Changing a minibinder against calpastatin, one candidate at a time

The surface this binder covers on its target, calpastatin from Alphaproteobacteria, is made of short helical stretches and neighbouring loops, with hydrophobic and polar side chains side by side. The binder is an 88-residue helical minibinder that meets this surface with its first and third helices. None of the designs here has been made or tested, so structures and binding effects alike are predictions.

Target sequence: MSDDDPFDLRRFVEAQAPVIETAMAELAAGRKRTHWMWFVFPQLEGLGSSAMAKRYAIGSAAEARAFLVHEVLGERLRACTRLVVAAERPLAEIFGAPDDLKFKSSMTLFAEAAPRETLFAEAIARCCGGARDTATLRRLAQ

Starting binder sequence: MSESEKEKQEKILKAFDEFVSFAYKAERNIRKSKNPKEVLRYLQKKFRDFQKELKEAGFDNEDTKDILSYVEMVIARLARLVEEKKKR

Here is the predicted structure of the unmutated complex.
């Protein structure tokens, strides 16, 4: 009963803690400048090939839902997502390549995992031209 | 030669995970320690050891640069916490 973390979400909590304030400040300024994408806007497993991408990949829709209800991670993701939407700038200017595509992939994952929550669908509509990431959709359907 | 490279990547990731776990605890240790500079010096040694491991493995790609950039951010934050505690 002492360890209720079946997805090891602790890995995100620990990695985010020292950088999350910097990440939010950069997003509020409308430009990512430092390296935090893996932990802050995670993608579905199978999309990235590097060791870090694999380590911080979300393994399933169930893990994505657990991330969203996590008392720390869920609120951080929502706050960061709102900052991106509020920037009113093209993703390529905020994130650069390829992190702009990682944002779209991440928003697709969380929109699919929590279809009744409107924030991630709003981010897709306003920042991604309304297009979801087909690679993410294919992998979720498997 | 993908097997040898996979072993190098796993070793580096294990070292990274150990650094992250220790650094996460280090903020609390700094705030509670009578000697916060000692906590920071140990963490800086772990960073130097990590850098040496990367160099010896011959691992120099975009992943390695991103990892080192992250670690540098963490060290800088913890150093600022040490300086803030000294002012109290």
């Amino acid at each position: 009963m002492s360890d209720d973390d079946p997805f090891d979400l602790r890995r995100f909590v620990e990695a985010q803690a020292p950088v999350i304030e910097t990440a939010m400040a950069e997003l509020a300024a409308g430009r990512k400048r430092t390296h935090w994408m893996w932990f802050v806007f995670p993608q579905l497993e199978g999309l990235g090939s590097s060791a870090m991408a694999k380590r911080y990949a979300i393994g399933s829709a169930a893990e994505a839902r657990a991330f969203l209800v996590h008392e720390v991670l869920g609120e951080r993701l929502r706050a960061c997502t709102r900052l991106v939407v509020a920037a009113e700038r093209p993703l390529a200017e905020i994130f650069g390549a390829p992190d702009d595509l990682k944002f779209k992939s991440s928003m697709t994952l969380f929109a699919e995992a929590a279809p009744r929550e409107t924030l991630f669908a709003e981010a897709i509509a306003r920042c991604c031209g309304g297009a979801r990431d087909t690679a993410t959709l294919r992998r979720l359907a498997q | 030669m993908s097997e040898s490279e996979k072993e190098k990547q796993e070793k580096i990731l294990k070292a990274f995970d150990e650094f992250v776990s220790f650094a996460y605890k280090a903020e609390r240790n700094i705030r509670k320690s009578k000697n916060p500079k000692e906590v920071l010096r140990y963490l800086q040694k772990k960073f130097r050891d990590f850098q040496k491991e990367l160099k010896e493995a011959g691992f120099d790609n975009e992943d390695t640069k991103d990892i080192l950039s992250y670690v540098e951010m963490v060290i800088a934050r913890l150093a600022r916490l040490v300086e803030e505690k000294k002012k109290r």

Each candidate is made from the best design so far and compared with it. Its changes carry forward only if it takes that design's place.

Following F16D and I67Q, the binder is predicted to bind far less tightly. Originally, its F16 rests against target M52 and Y56, and its I67 also meets M52. With both made polar, the binder cannot be placed reliably on the target. Losing the hydrophobic cover over M52 is a likely cause, though the two changes cannot be separated here.

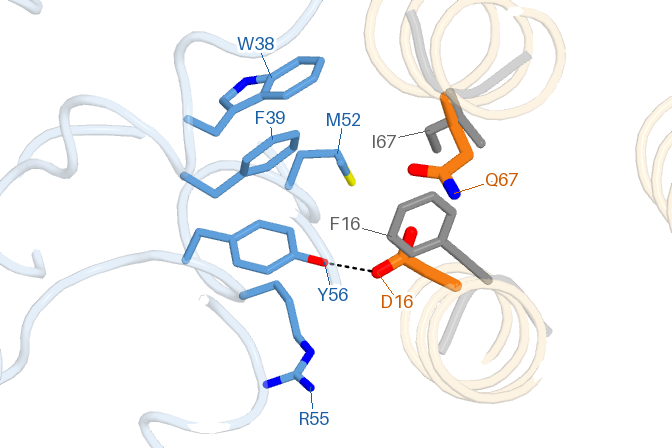
F16D and I67Q near target M52, R55 and Y56, with old side chains in gray, new ones in orange and target residues in blue. The close-ups each come from a single predicted structure, whose polar contacts are dashed; the text follows the consensus of the predictions, so the two can differ.

Y70R makes the binder's predicted binding far worse. Y70, in the third helix, lies against target A15, V19 and F39 and hydrogen bonds to the backbone of A15. The arginine candidate has no dependable bound position, which suggests that a flexible, charged side chain cannot replace the ring on this nonpolar patch.

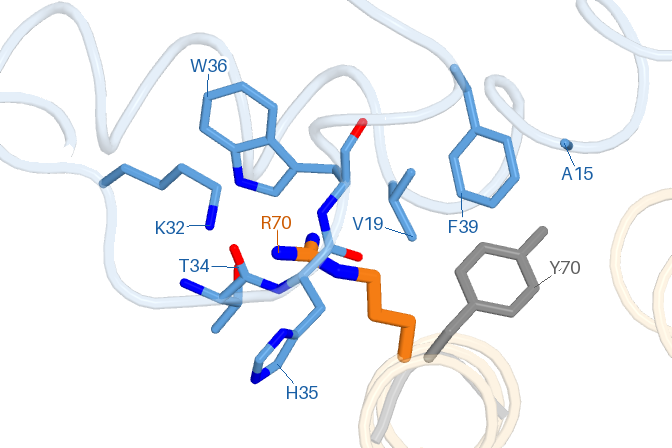
Y70R laid onto the earlier design's pose, with target A15, V19 and F39.

The R77A candidate is expected to bind more strongly. Binder R77 leans on target P18, whereas alanine only grazes P18 and T22. Elsewhere, binder R31 gains a salt bridge to target E21 and binder M73 reaches target H35 and W36, while binder D66 loses its hydrogen bond to H35. Removing a bulky side chain may let the surfaces settle together differently. This becomes the best design so far.

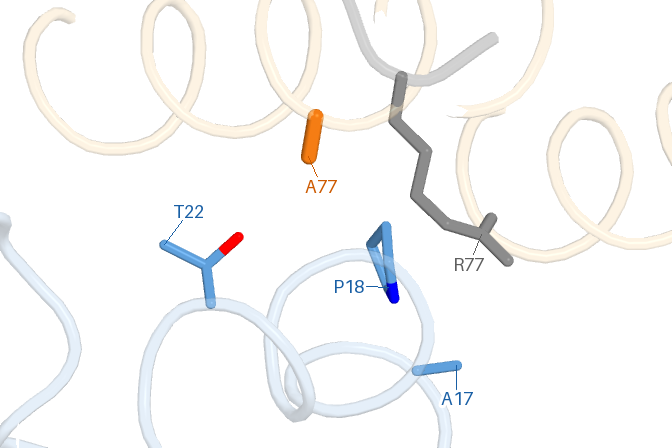
R77A beside target A17, P18 and T22.

With R31N, D63F, D66V and M73L, the binder is predicted to hold the target far less tightly. N31 loses the bridge to target E21, and F63 still touches target A51 but no longer hydrogen bonds to its backbone. V66 stays against target W38, while L73 gives up target H35 and W36. Any of these losses could contribute.

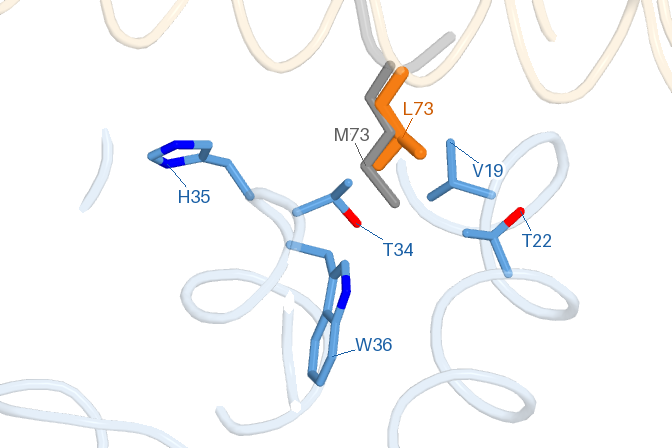
M73L among target V19, T22, T34, H35 and W36.

Together, F16V, Y70E, M73A and V74L make modelled binding far worse. The old side chains cover much of the site, including target M52, F39, T34 and P18, and no convincing complex emerges without them. Removing two aromatic rings fits the earlier setbacks involving binder positions 16 and 70, but no single change can be blamed.

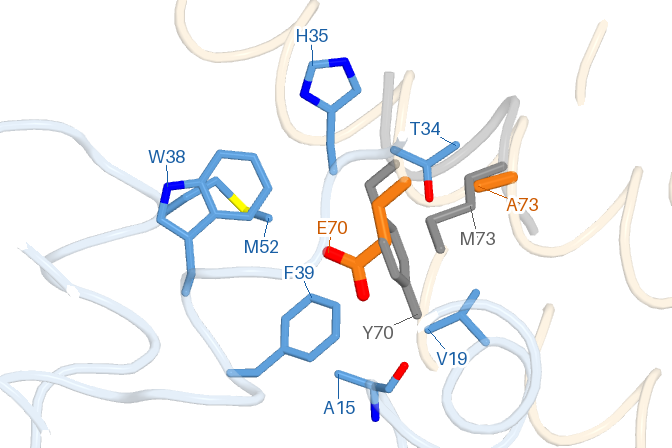
Y70E and M73A laid onto the earlier design's pose, with target A15, V19, T34, H35 and F39.

The E27Q and S69L candidate probably binds about as strongly, according to the prediction. Binder position 27 trades contact with target P18 for a hydrogen bond to the backbone of A17, and L69 meets target H35 as serine does. Binder Y70 and L78 lose their packing against target A15 and P18, respectively. Gains and losses may cancel, and neither change is kept.

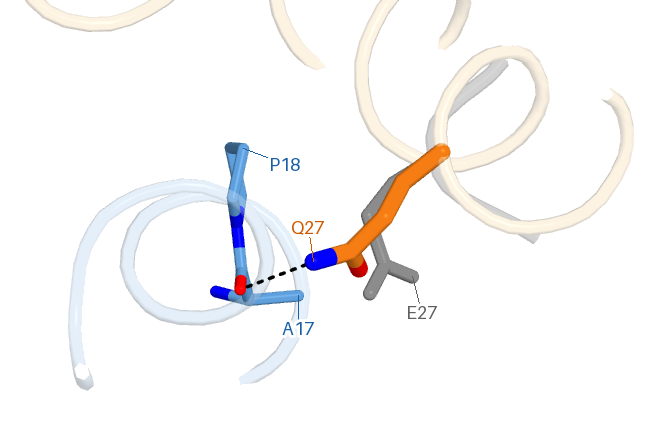
E27Q beside target A17 and P18.

Following D17P and S21A, binding is expected to be far weaker. Binder D17 loses its salt bridge to target R55. The proline sits against target A15 and F39 instead, and the new alanine meets target P18, so the binder appears to have shifted. Proline within the first helix may also distort its backbone.

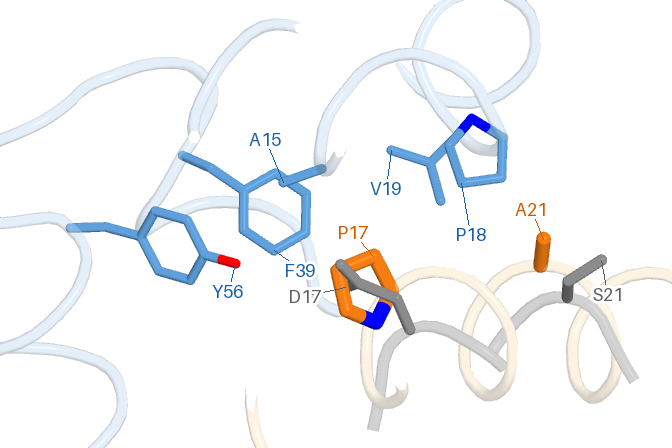
D17P and S21A, with the old binder laid onto the new pose, near target A15, P18 and F39.

I67D makes computed binding far worse. The isoleucine lies against target M52, and with aspartate there the binder finds no reliable placement. This change stands alone, so it shows that position 67 matters in itself, probably because burying a charge against methionine is costly.

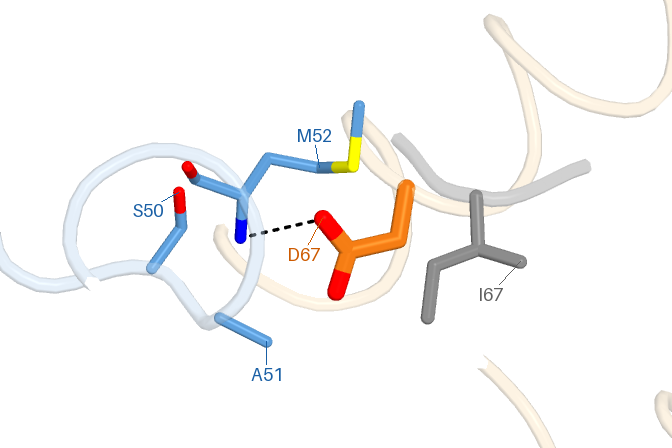
I67D beside target S50, A51 and M52.

The E27H and V71L candidate is predicted to bind more strongly. H27 touches target P18 as the glutamate does, and position 71 has no lasting target contact before or after. Binder Y24 picks up target V13, while the bridge from binder R31 and some packing on target A51 disappear. A ring may suit the proline, or leucine may improve the binder's own packing, but the contacts do not settle it. Both changes carry forward.

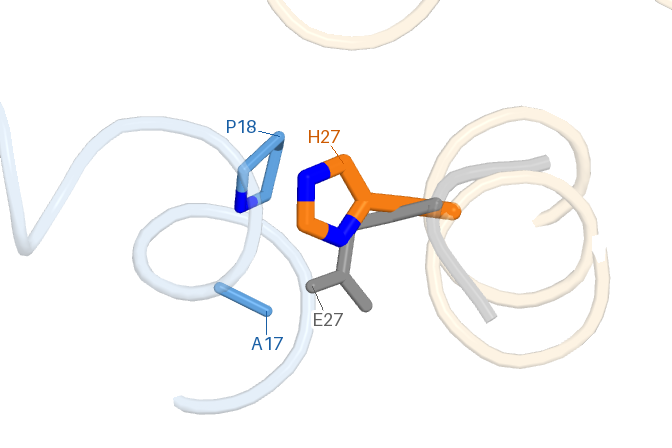
E27H beside target A17 and P18.

After Y24I and H27V, the binder is expected to bind far less tightly. Y24 spans target V13, E14 and A17, but isoleucine reaches only E14. V27 lets go of target P18, and binder V20 loses target E14 and A15. These shorter, branched side chains seem unable to keep the first helix seated.

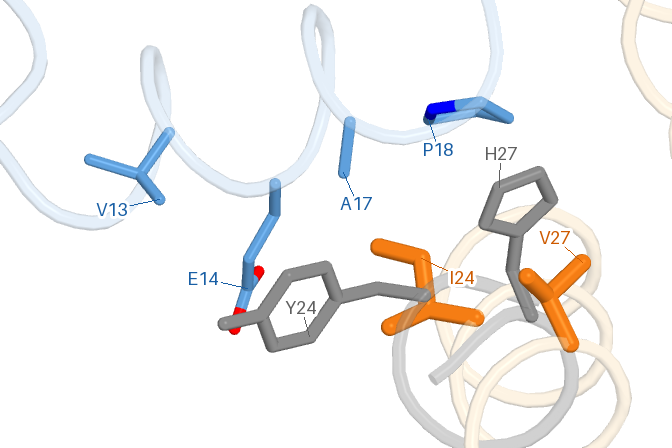
Y24I and H27V facing target V13, E14, A17 and P18.

F16V, D63Q, S69A and V74A make predicted binding worse. V16 only brushes target M52 and Y56, Q63 leaves target S50, and A74 scarcely reaches target P18, though A69 keeps target H35. Thinner packing in several places plausibly outweighs the contacts gained along the binder's first helix.

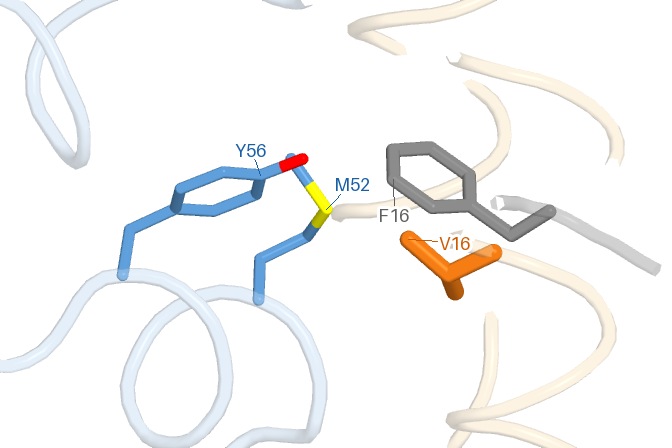
F16V beside target M52 and Y56.

The D63I candidate is computed to bind less strongly. Both side chains lie against target S50, so the contacts alone do not explain the drop. A small polar residue may simply suit this target loop better than a hydrophobic one.

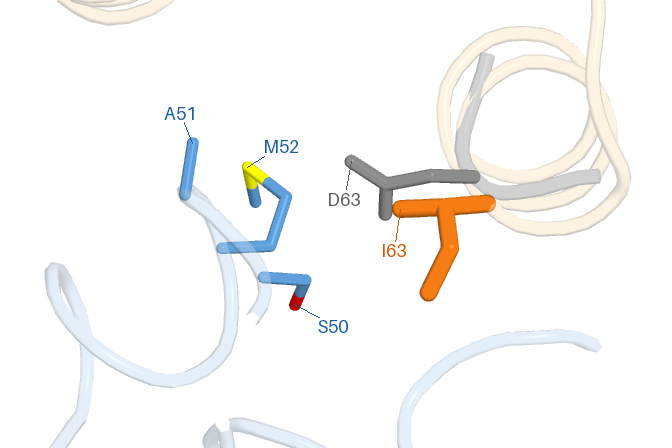
D63I near target S50, A51 and M52.

Following Q9E, N29A, L54V and M73D, the binder is predicted to bind more tightly. M73 lies against target V19, T22 and T34, whereas D73 sits on T34 and H35 and hydrogen bonds to both the backbone and the side chain of H35. The other new residues make no stable target contact. The bridge from binder R31 to target E21 returns, although binder F16 loses target Y56. The new hydrogen bonds are an appealing explanation, but the other changes could act through the binder's fold. All four join the best design so far.

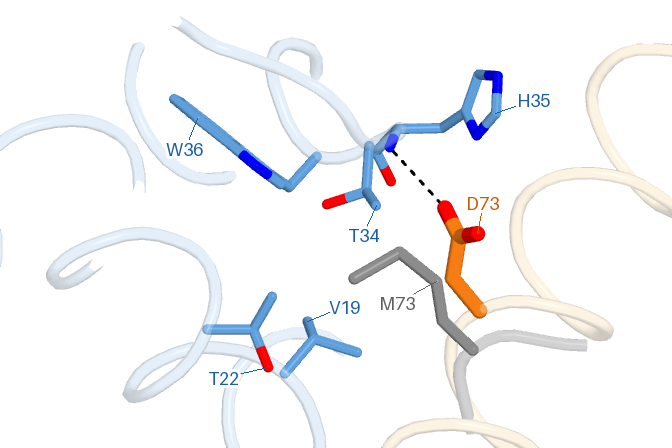
M73D among target V19, T22, T34 and H35.

H27W, I67F, S69Q and D73Y make modelled binding worse. W27 keeps target A17 and P18, and F67 covers target A51 as well as M52. However, Q69 leaves target H35, Y73 exchanges the hydrogen bonds to H35 for one to target T34, and binder R31 loses its bridge. The added bulk apparently does not repay the disturbed polar contacts.

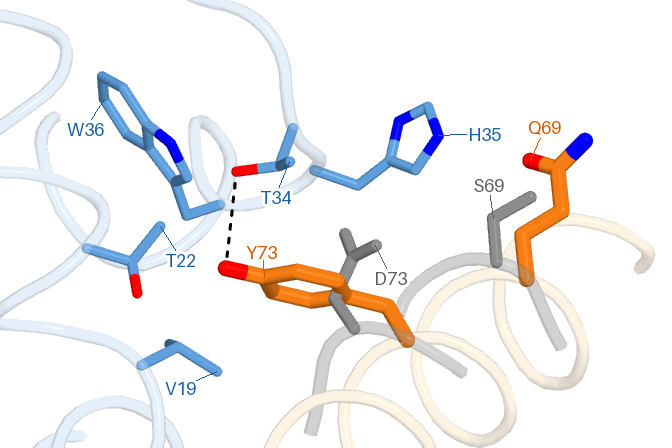
D73Y and S69Q near target V19, T34 and H35.

The E7R candidate is expected to bind about as strongly. Neither residue at this early position in the first helix engages the target, which probably explains why reversing the charge matters so little. The change is not kept.

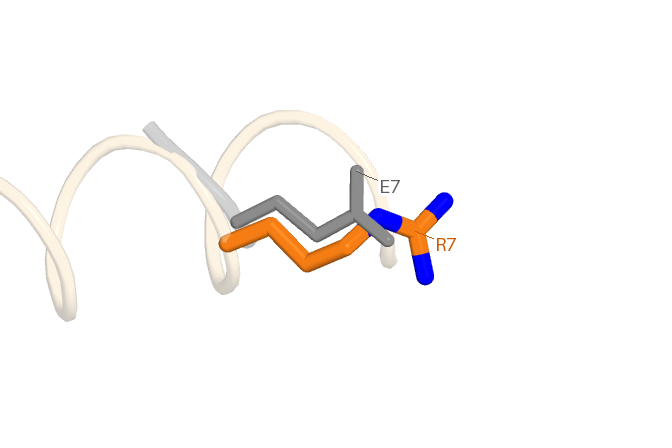
E7R, with no target residue close enough to be drawn.

With V20L, Y24R, H27I and I67M, the binder is predicted to bind far less tightly. Position 20 leaves target E14 and A15 and only skims Y56. R24 forms a salt bridge with target E14 but loses A17. I27 and M67 retain their partners, while binder L78 loses target P18. The new bridge does not rescue the candidate, perhaps because the first helix fits less well.

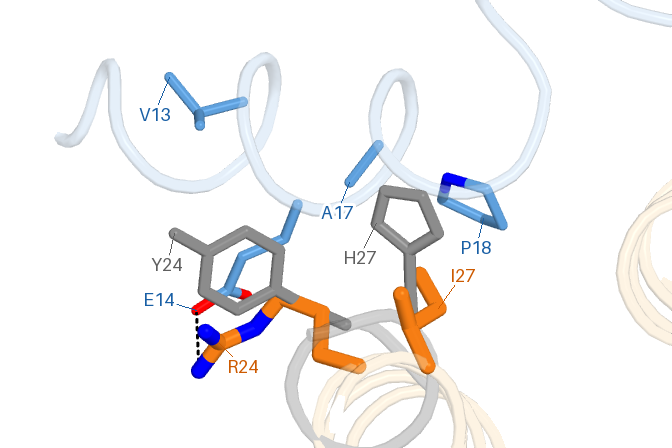
Y24R and H27I facing target V13, E14, A17 and P18.

The best design overall carries Q9E, E27H, N29A, L54V, V71L, M73D and R77A. It is predicted to bind far better than the starting binder, and its interface is modelled with confidence.

Final binder sequence: MSESEKEKEEKILKAFDEFVSFAYKAHRAIRKSKNPKEVLRYLQKKFRDFQKEVKEAGFDNEDTKDILSYLEDVIAALARLVEEKKKR

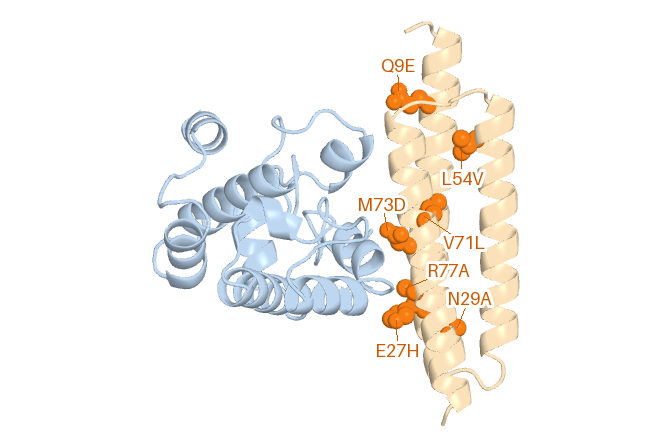
The whole final complex, with the target in pale blue, the binder in pale orange and side chains that differ from the start as orange spheres.

Against this target, the predictions favor a hydrophobic centre: binder Y70 on target A15, V19 and F39, and binder I67 and F16 on target M52. Single changes support Y70 and I67, while the case for F16 rests on combined ones. Along the first helix, the favored set is a compact V20 and rings at 24 and 27, covering the target from E14 to P18.

Around that centre, the predictions favor polar partners: binder D63 by target S50 and A51 and, on less direct evidence, binder D17 with target R55, binder R31 with target E21 and binder D73 with target H35. At binder position 77, alanine is preferred to arginine. They argue against charge at 67 or 70 and a hydrophobic residue at 63, and, from combined changes, against proline at 17 or replacing the rings at 16, 24 and 27 with smaller side chains.